# Side-chain edits to a minibinder for a HIT domain-containing protein

The target is a HIT domain-containing protein from Sordariomycetes.

Target sequence: MTSNMNIQTLLYHLQLSMCSYPAKLSPASHVVLSTPAVIAFLDVLPLSPGHVLLCPRAHRPKLTDVSRREAAELGACLRVLSAALVRATGVPDWNVVQNNGAAAAQVVGHVHYHLIPRPEIRASGRFSESFTMFGRGVREELDDEEAVGLADRLRRGVAEVLKDDEEQEEEEEEEKGRKGKL

Starting binder sequence: MSKLEIVKELLLGFLNPSAKSNYPEITFFFNGNVIDADADQQVVYVDGEKRTKEESIEILKEIIKELE

Predicted structure:
Amino acid sequence: MTSNMNIQTLLYHLQLSMCSYPAKLSPASHVVLSTPAVIAFLDVLPLSPGHVLLCPRAHRPKLTDVSRREAAELGACLRVLSAALVRATGVPDWNVVQNNGAAAAQVVGHVHYHLIPRPEIRASGRFSESFTMFGRGVREELDDEEAVGLADRLRRGVAEVLKDDEEQEEEEEEEKGRKGKL
Amino acid sequence: MSKLEIVKELLLGFLNPSAKSNYPEITFFFNGNVIDADADQQVVYVDGEKRTKEESIEILKEIIKELE
Repeated sequence: MTSNMNIQTLLYHLQLSMCSYPAKLSPASHVVLSTPAVIAFLDVLPLSPGHVLLCPRAHRPKLTDVSRREAAELGACLRVLSAALVRATGVPDWNVVQNNGAAAAQVVGHVHYHLIPRPEIRASGRFSESFTMFGRGVREELDDEEAVGLADRLRRGVAEVLKDDEEQEEEEEEEKGRKGKL
Repeated sequence: MSKLEIVKELLLGFLNPSAKSNYPEITFFFNGNVIDADADQQVVYVDGEKRTKEESIEILKEIIKELE
């Protein structure tokens, strides 16, 4: 049994579970990409500027519960969002992390991918054991003005990537093909 | 839901913010532009550029006319 979660309810659940600091502010939605199957928005307690969450709209506890169609769209959106993230932040390195189950550090029981810019992974040699995706970094509250600016840049980046993809697909489809898209 | 049905729900949400919608925020293509519509925030973006509420309503109405 599955049900579609209200976006505000989803944000609330994700914020509560991923926060090492109490979340006292009302959830604010900074959606940067949304389709019938998936939704992407800014993390309100980011590990770095531009930290984005991508998840299915339908409630899916773990990745294996995601439908084939949802999984395909999630994968496509990871690429679009990653390209948009680099454009919006100027940071060329990032993590994509998705956890399944409490032992794997999944606290909110709804599939979500983290896209985390890593502006401080540089020639410092910080490739020690602790320099991994497991809890590295410090979460800080997302400033409202910063969030608006980041979301604006991300939306533009997404639009640019999607238009580039559409242009390439039209060229590859050659002659006569016309296709409806949603 | 078809794109037409989704956009009709979006327009309803702009005209009546209390209206329930399956997709109160959605990203889609229309006539070579990427449309980000958000009925909860009462805003439409065209290729990432924000439109006023009144412009957003007119854009949604135009999309509906083209799809019907």

All structures and outcomes here are computed predictions, not laboratory measurements of affinity.

## E25D/V34I

With E25D/V34I, predicted engagement with the target fades relative to the starting design, which remains the reference. Binder E25, on strand 1, lies against target I7, V31 and I39, makes backbone hydrogen bonds with S34 and R57, and forms a salt bridge with R57. Binder V34, on strand 2, rests on the target helix at A159 and L162. The candidate has no reliable pose. Aspartate may be too short or isoleucine too bulky, but the two effects cannot be separated.

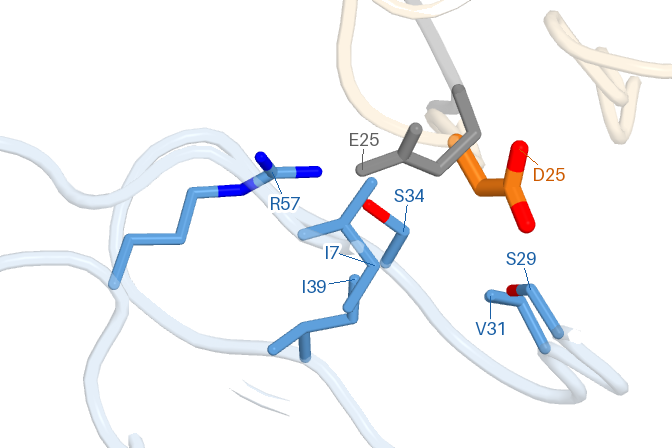
E25D laid onto the earlier design's pose near target I7, V31, S34, I39 and R57, with the old side chain gray, the new one orange and target residues blue. Throughout, dashed lines are the polar contacts of just the one model drawn; a bond that most other predictions lack is treated as absent in the text.

## I26V/V34A

Where I26V/V34A is made, predicted affinity slips, and neither edit is kept. Binder I26, on strand 1, covers target T35 and P36, while binder V34 meets A159 and L162. Both edits remove carbon from these contacts, and the model cannot place the candidate with confidence. Lost packing is a plausible cause, at either site or both.

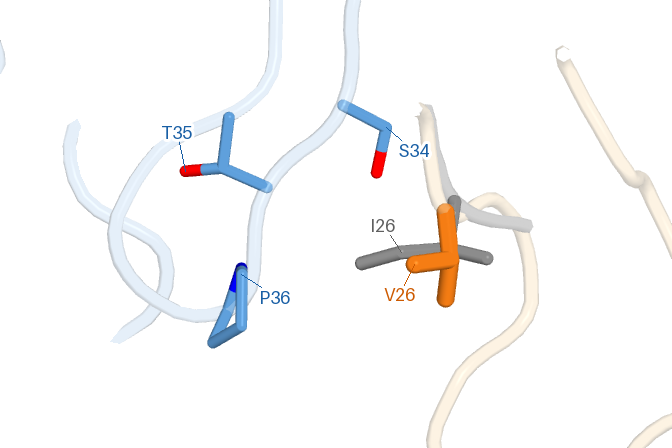
I26V laid onto the earlier design's pose beside target S34, T35 and P36.

## Y45W

For Y45W, the predicted direction of binding is upward, and this candidate becomes the reference. Binder position 45, on strand 3, lies against target R155 before and after the edit. Since the partner is unchanged, the gain may come from tryptophan's broader ring system, which offers more surface to arginine's long chain and flat, charged tip.

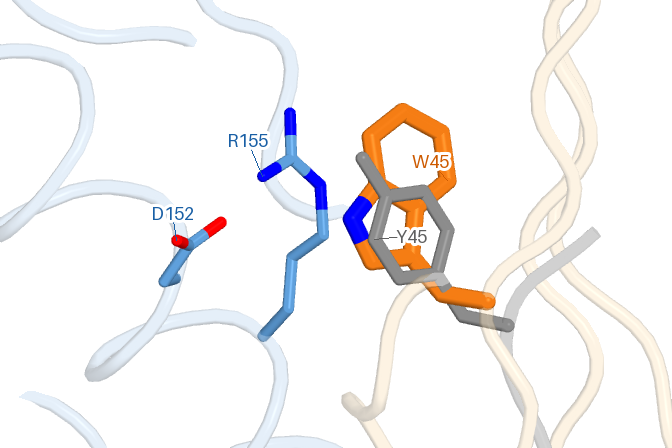
Y45W with target D152 and R155.

## L10V

The model gives impaired binding for L10V, so L10 stays. This position is in the binder's first helix, and neither residue makes a lasting contact with the target. The interface contacts do not explain the loss. Valine is smaller and less suited to helices than leucine, so it may unsettle the binder's own fold.

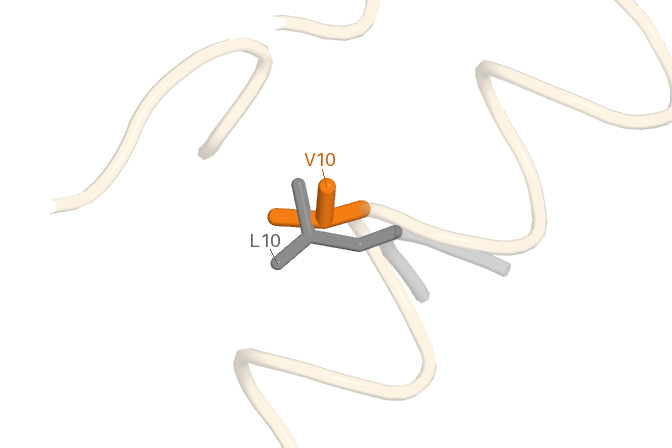
L10V, with no target residue close enough to be drawn.

## G32H

The G32H candidate is predicted to perform about like the reference, which stays unchanged. Binder G32, in the loop between strands 1 and 2, only grazes target K163. Histidine adds a hydrogen bond to target E166, but binder F29 loses its packing against K163. The gain and the loss may roughly cancel.

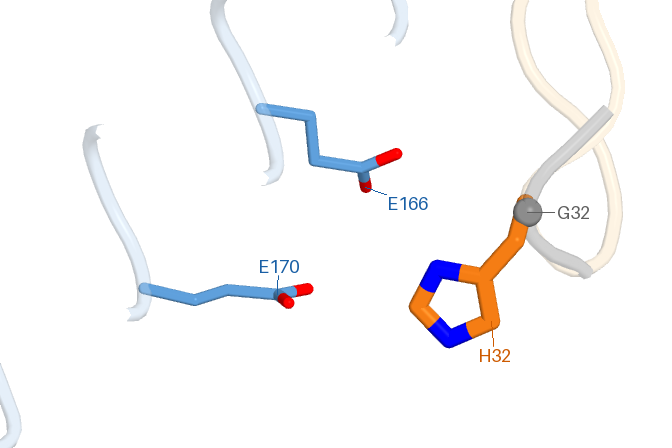
G32H with target E166 and E170.

## G32W

The G32W variant's predicted engagement falls sharply, and the edit is dropped. Glycine's faint contact with target K163 gives way to a complex with no dependable pose. Histidine is tolerated here, so the loop does not strictly need glycine. More likely, tryptophan is too large or too hydrophobic for a spot beside the target's charged helix surface.

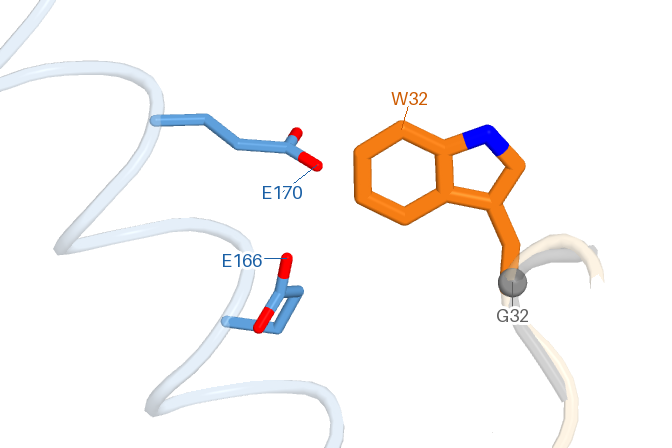
G32W laid onto the earlier design's pose near target E166 and E170.

## G32H/Q41R

With G32H/Q41R, predicted affinity climbs, and both edits enter the reference. Binder H32 again hydrogen-bonds to target E166. Binder Q41, in the loop after strand 2, only brushes target S29 in the preceding reference. Arginine hydrogen-bonds to the backbone of target A28 and S29, and both bonds to and lies against H30. Binder W45 also gains a hydrogen bond to target D152.

Because G32H alone changes little, the comparison points to Q41R as the source of the gain, at least with H32 present. Arginine's reach and multiple donors suit an exposed target loop, apparently enough to offset the like charge of nearby target R155.

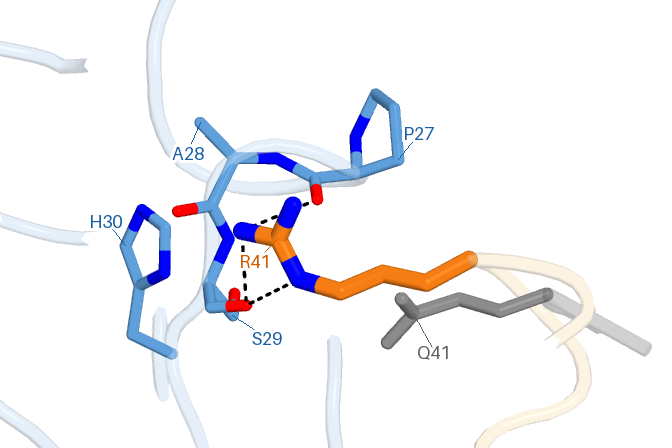
Q41R beside target P27, A28, S29 and H30.

## D47M

Predicted binding moves upward with D47M, which is carried forward. Binder D47, in the loop after strand 3, touches target K163 and forms a salt bridge with it. Methionine gives up the charge pair but lies across both A159 and K163. Binder H32 gains a backbone hydrogen bond with K163, while the bonds from binder R41 to target A28 and from binder W45 to target D152 disappear. Covering alanine and lysine's hydrocarbon stem may be worth more than a salt bridge that competes with water.

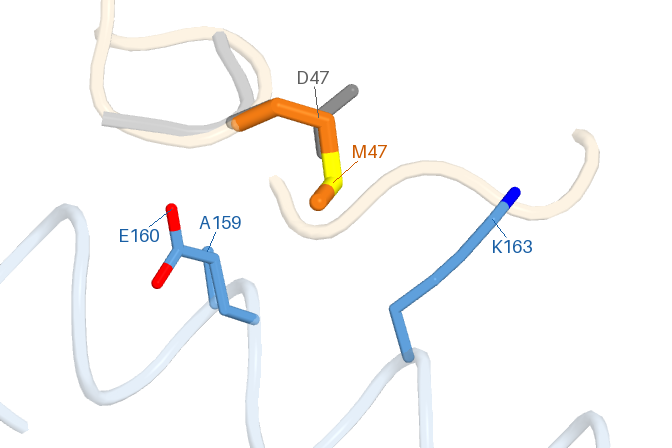
D47M with target A159, E160 and K163.

## D40N

The model gives improved binding for D40N, making it the new reference. Binder position 40, in the loop next to R41, makes only marginal contact with target Q8 as either residue, so direct contact does not explain the gain. R41 does recover its hydrogen bond to the backbone of target A28. Removing the neighboring negative charge may leave the arginine freer to face the target.

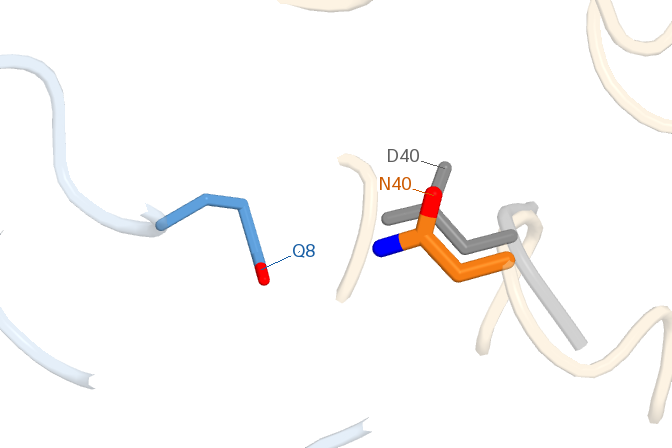
D40N near target Q8.

## D36T

The D36T candidate is predicted to underperform the reference by a wide margin and is set aside. Binder D36, on strand 2, sits against target R155, whereas the threonine variant has no trustworthy pose. Although no salt bridge is modelled for D36, its negative charge may help in a region that holds both target R155 and binder R41. Threonine also adds a branch close to the backbone.

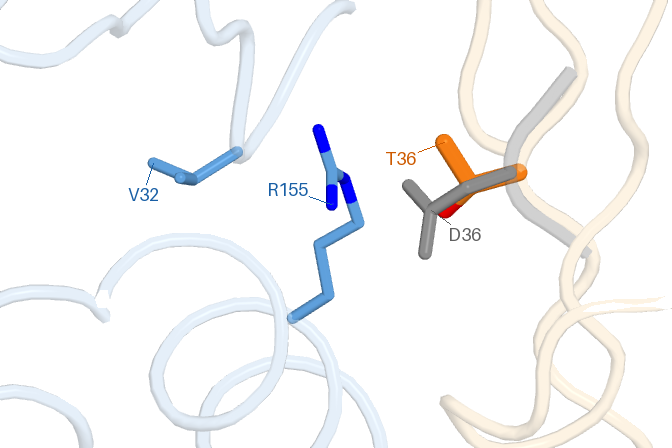
D36T with target V32 and R155.

## A37I

The A37I variant's predicted engagement weakens greatly, so A37 is retained. Neither residue at this strand 2 position holds a steady contact with the target. However, binder R41 loses its hydrogen bonds to target A28 and H30 and no longer sits close to R155. The added bulk probably acts indirectly, disturbing the loop that presents R41.

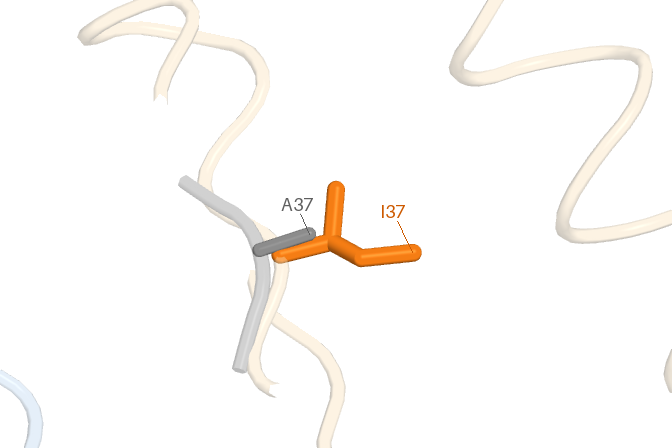
A37I, with no target residue near enough to be shown.

## M47L

Where M47L is made, predicted affinity drops steeply, and M47 stays. Methionine spans target A159 and K163, but with leucine the model finds no convincing arrangement of the complex. Even aspartate supports a pose here, so hydrophobicity alone is not the requirement. Leucine's forked pair of methyl groups may fit poorly where a slender, flexible chain can lie along the target helix.

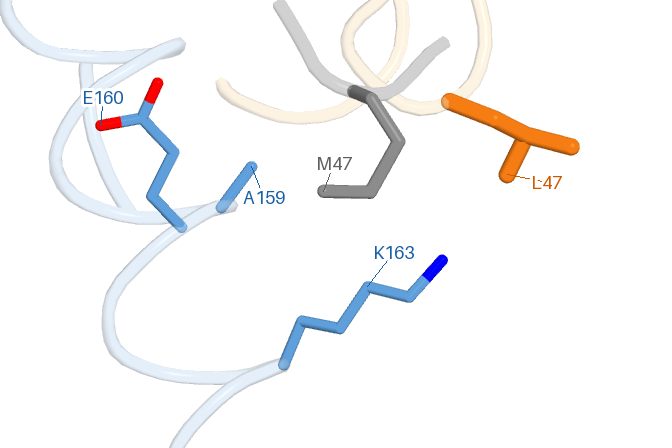
M47L laid onto the earlier design's pose near target A159, E160 and K163.

## I26H/F29I

For I26H/F29I, predicted binding heads strongly downward, and both edits are discarded. On binder strand 1, H26 still meets target T35 and P36, though with a more polar side chain. Binder F29 rests on target L162 and E166, whereas I29 only skims E166. Binder E25 also trades its backbone hydrogen bond with target R57 for a salt bridge. Lost aromatic packing is the most visible change, but the decline cannot be assigned to either edit alone.

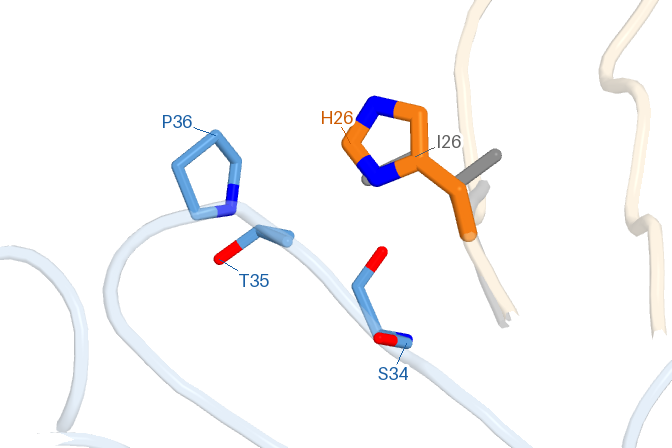
I26H beside target S34, T35 and P36.

## D36I

The model gives severely impaired binding for D36I, and the reference is unchanged. Isoleucine lies against target R155 just as binder D36 does, so that contact alone does not account for the result. Like threonine, isoleucine is uncharged and branches next to the backbone. The two results suggest a need for aspartate's charge, its shape or both.

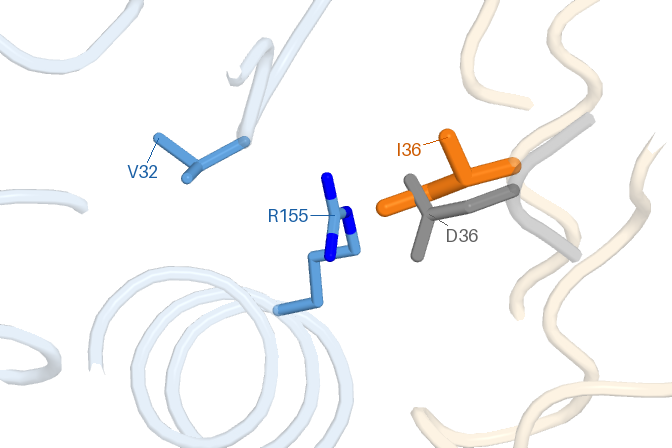
D36I with target V32 and R155.

## T27E

The T27E candidate is predicted to fall far short of the reference and is not kept. Binder T27 nestles against target L33 and S34. It pairs backbone to backbone with S34, joining binder strand 1 to the target strand, and makes a further hydrogen bond to that residue's backbone. With glutamate, no credible pose emerges. A longer, charged side chain without threonine's hydroxyl probably cannot fit this close pairing.

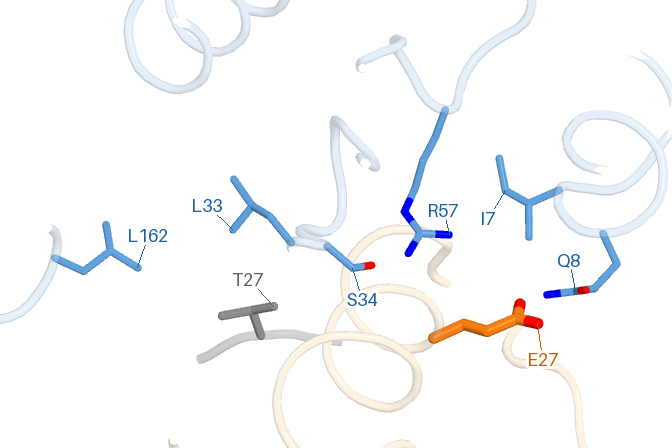
T27E laid onto the earlier design's pose among target I7, Q8, L33, S34, R57 and L162.

## F29Y

With F29Y, predicted engagement fades markedly, so F29 remains. Phenylalanine's packing against target L162 and E166 is replaced by a hydrogen bond from tyrosine to the L162 backbone. Binder R41 also loses its bond to target A28. Accommodating the hydroxyl may pull the ring away from its seat on the helix, at a cost the new bond does not repay.

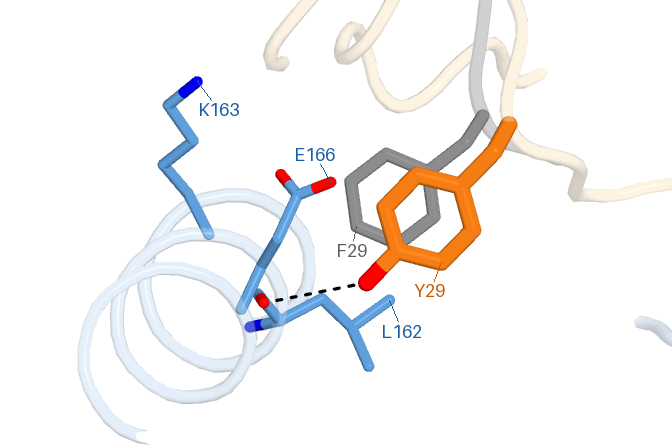
F29Y with target L162, K163 and E166.

## V34M

Where V34M is made, predicted affinity declines heavily, and V34 is kept. Binder V34 sits on target A159 and L162, while methionine contacts V158 and A159 and the whole pose shifts. Binder F29 leaves target E166, binder H32 loses its backbone bond with K163, and binder R41 moves away from R155. The longer chain seems to displace the binder along the helix. The earlier candidates with isoleucine or alanine here also point toward a close fit for valine, though each carries a second edit.

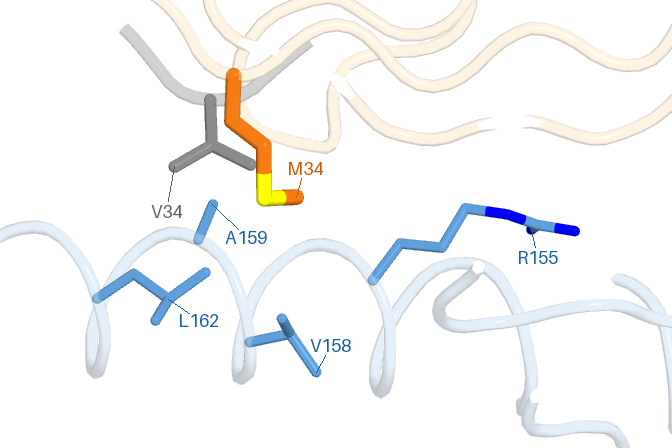
V34M with target R155, V158, A159 and L162.

## The resulting design

The best design overall carries G32H/D40N/Q41R/Y45W/D47M. It is predicted to bind far better than the starting design, and its modelled interface is confident.

Final binder sequence: MSKLEIVKELLLGFLNPSAKSNYPEITFFFNHNVIDADANRQVVWVMGEKRTKEESIEILKEIIKELE

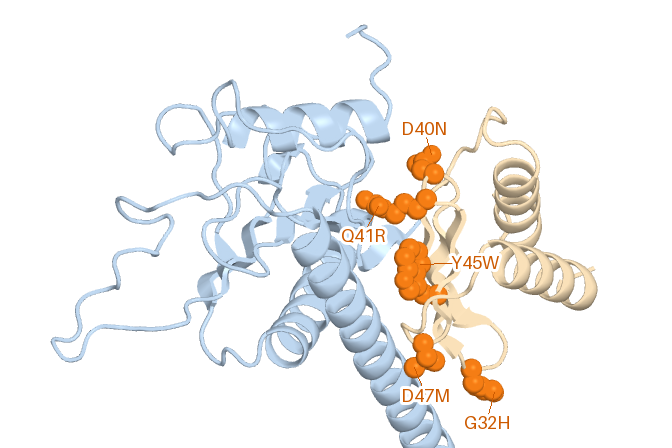
The whole final complex, with the target pale blue, the binder pale orange and side chains that differ from the start as orange spheres.

## What the predictions favor for this target

The predictions favor a binder strand paired with the target strand around S34. Binder T27 provides a compact, hydrogen-bonding side chain there, flanked by E25 at target V31, S34 and R57, and by Y23 and I26 over target P36. Support for keeping E25 and I26 comes only from paired edits, and Y23 is untested.

Along the target helix from D152 to E166, the preference is for closely fitted side chains. Binder F29 supplies a nonpolar ring at L162 and E166, V34 a small hydrophobe at A159 and L162, and M47 a flexible chain across A159 and K163. Target R155 favors a broad aromatic at binder 45 and aspartate at binder 36, and W45 also hydrogen-bonds to D152 in the final model. Binder H32 reaches target K163 and E166 but offers no clear gain alone.

At the target loop from A28 to H30, the predictions favor a long hydrogen-bond donor, binder R41, with neutral asparagine beside it at 40.

The edits to avoid are glutamate at binder 27, tyrosine at 29, tryptophan at 32, methionine at 34, threonine or isoleucine at 36, and leucine at 47. Binder L10 and A37 are also best preserved, since changing either lowers predicted binding even though neither has a steady contact with the target.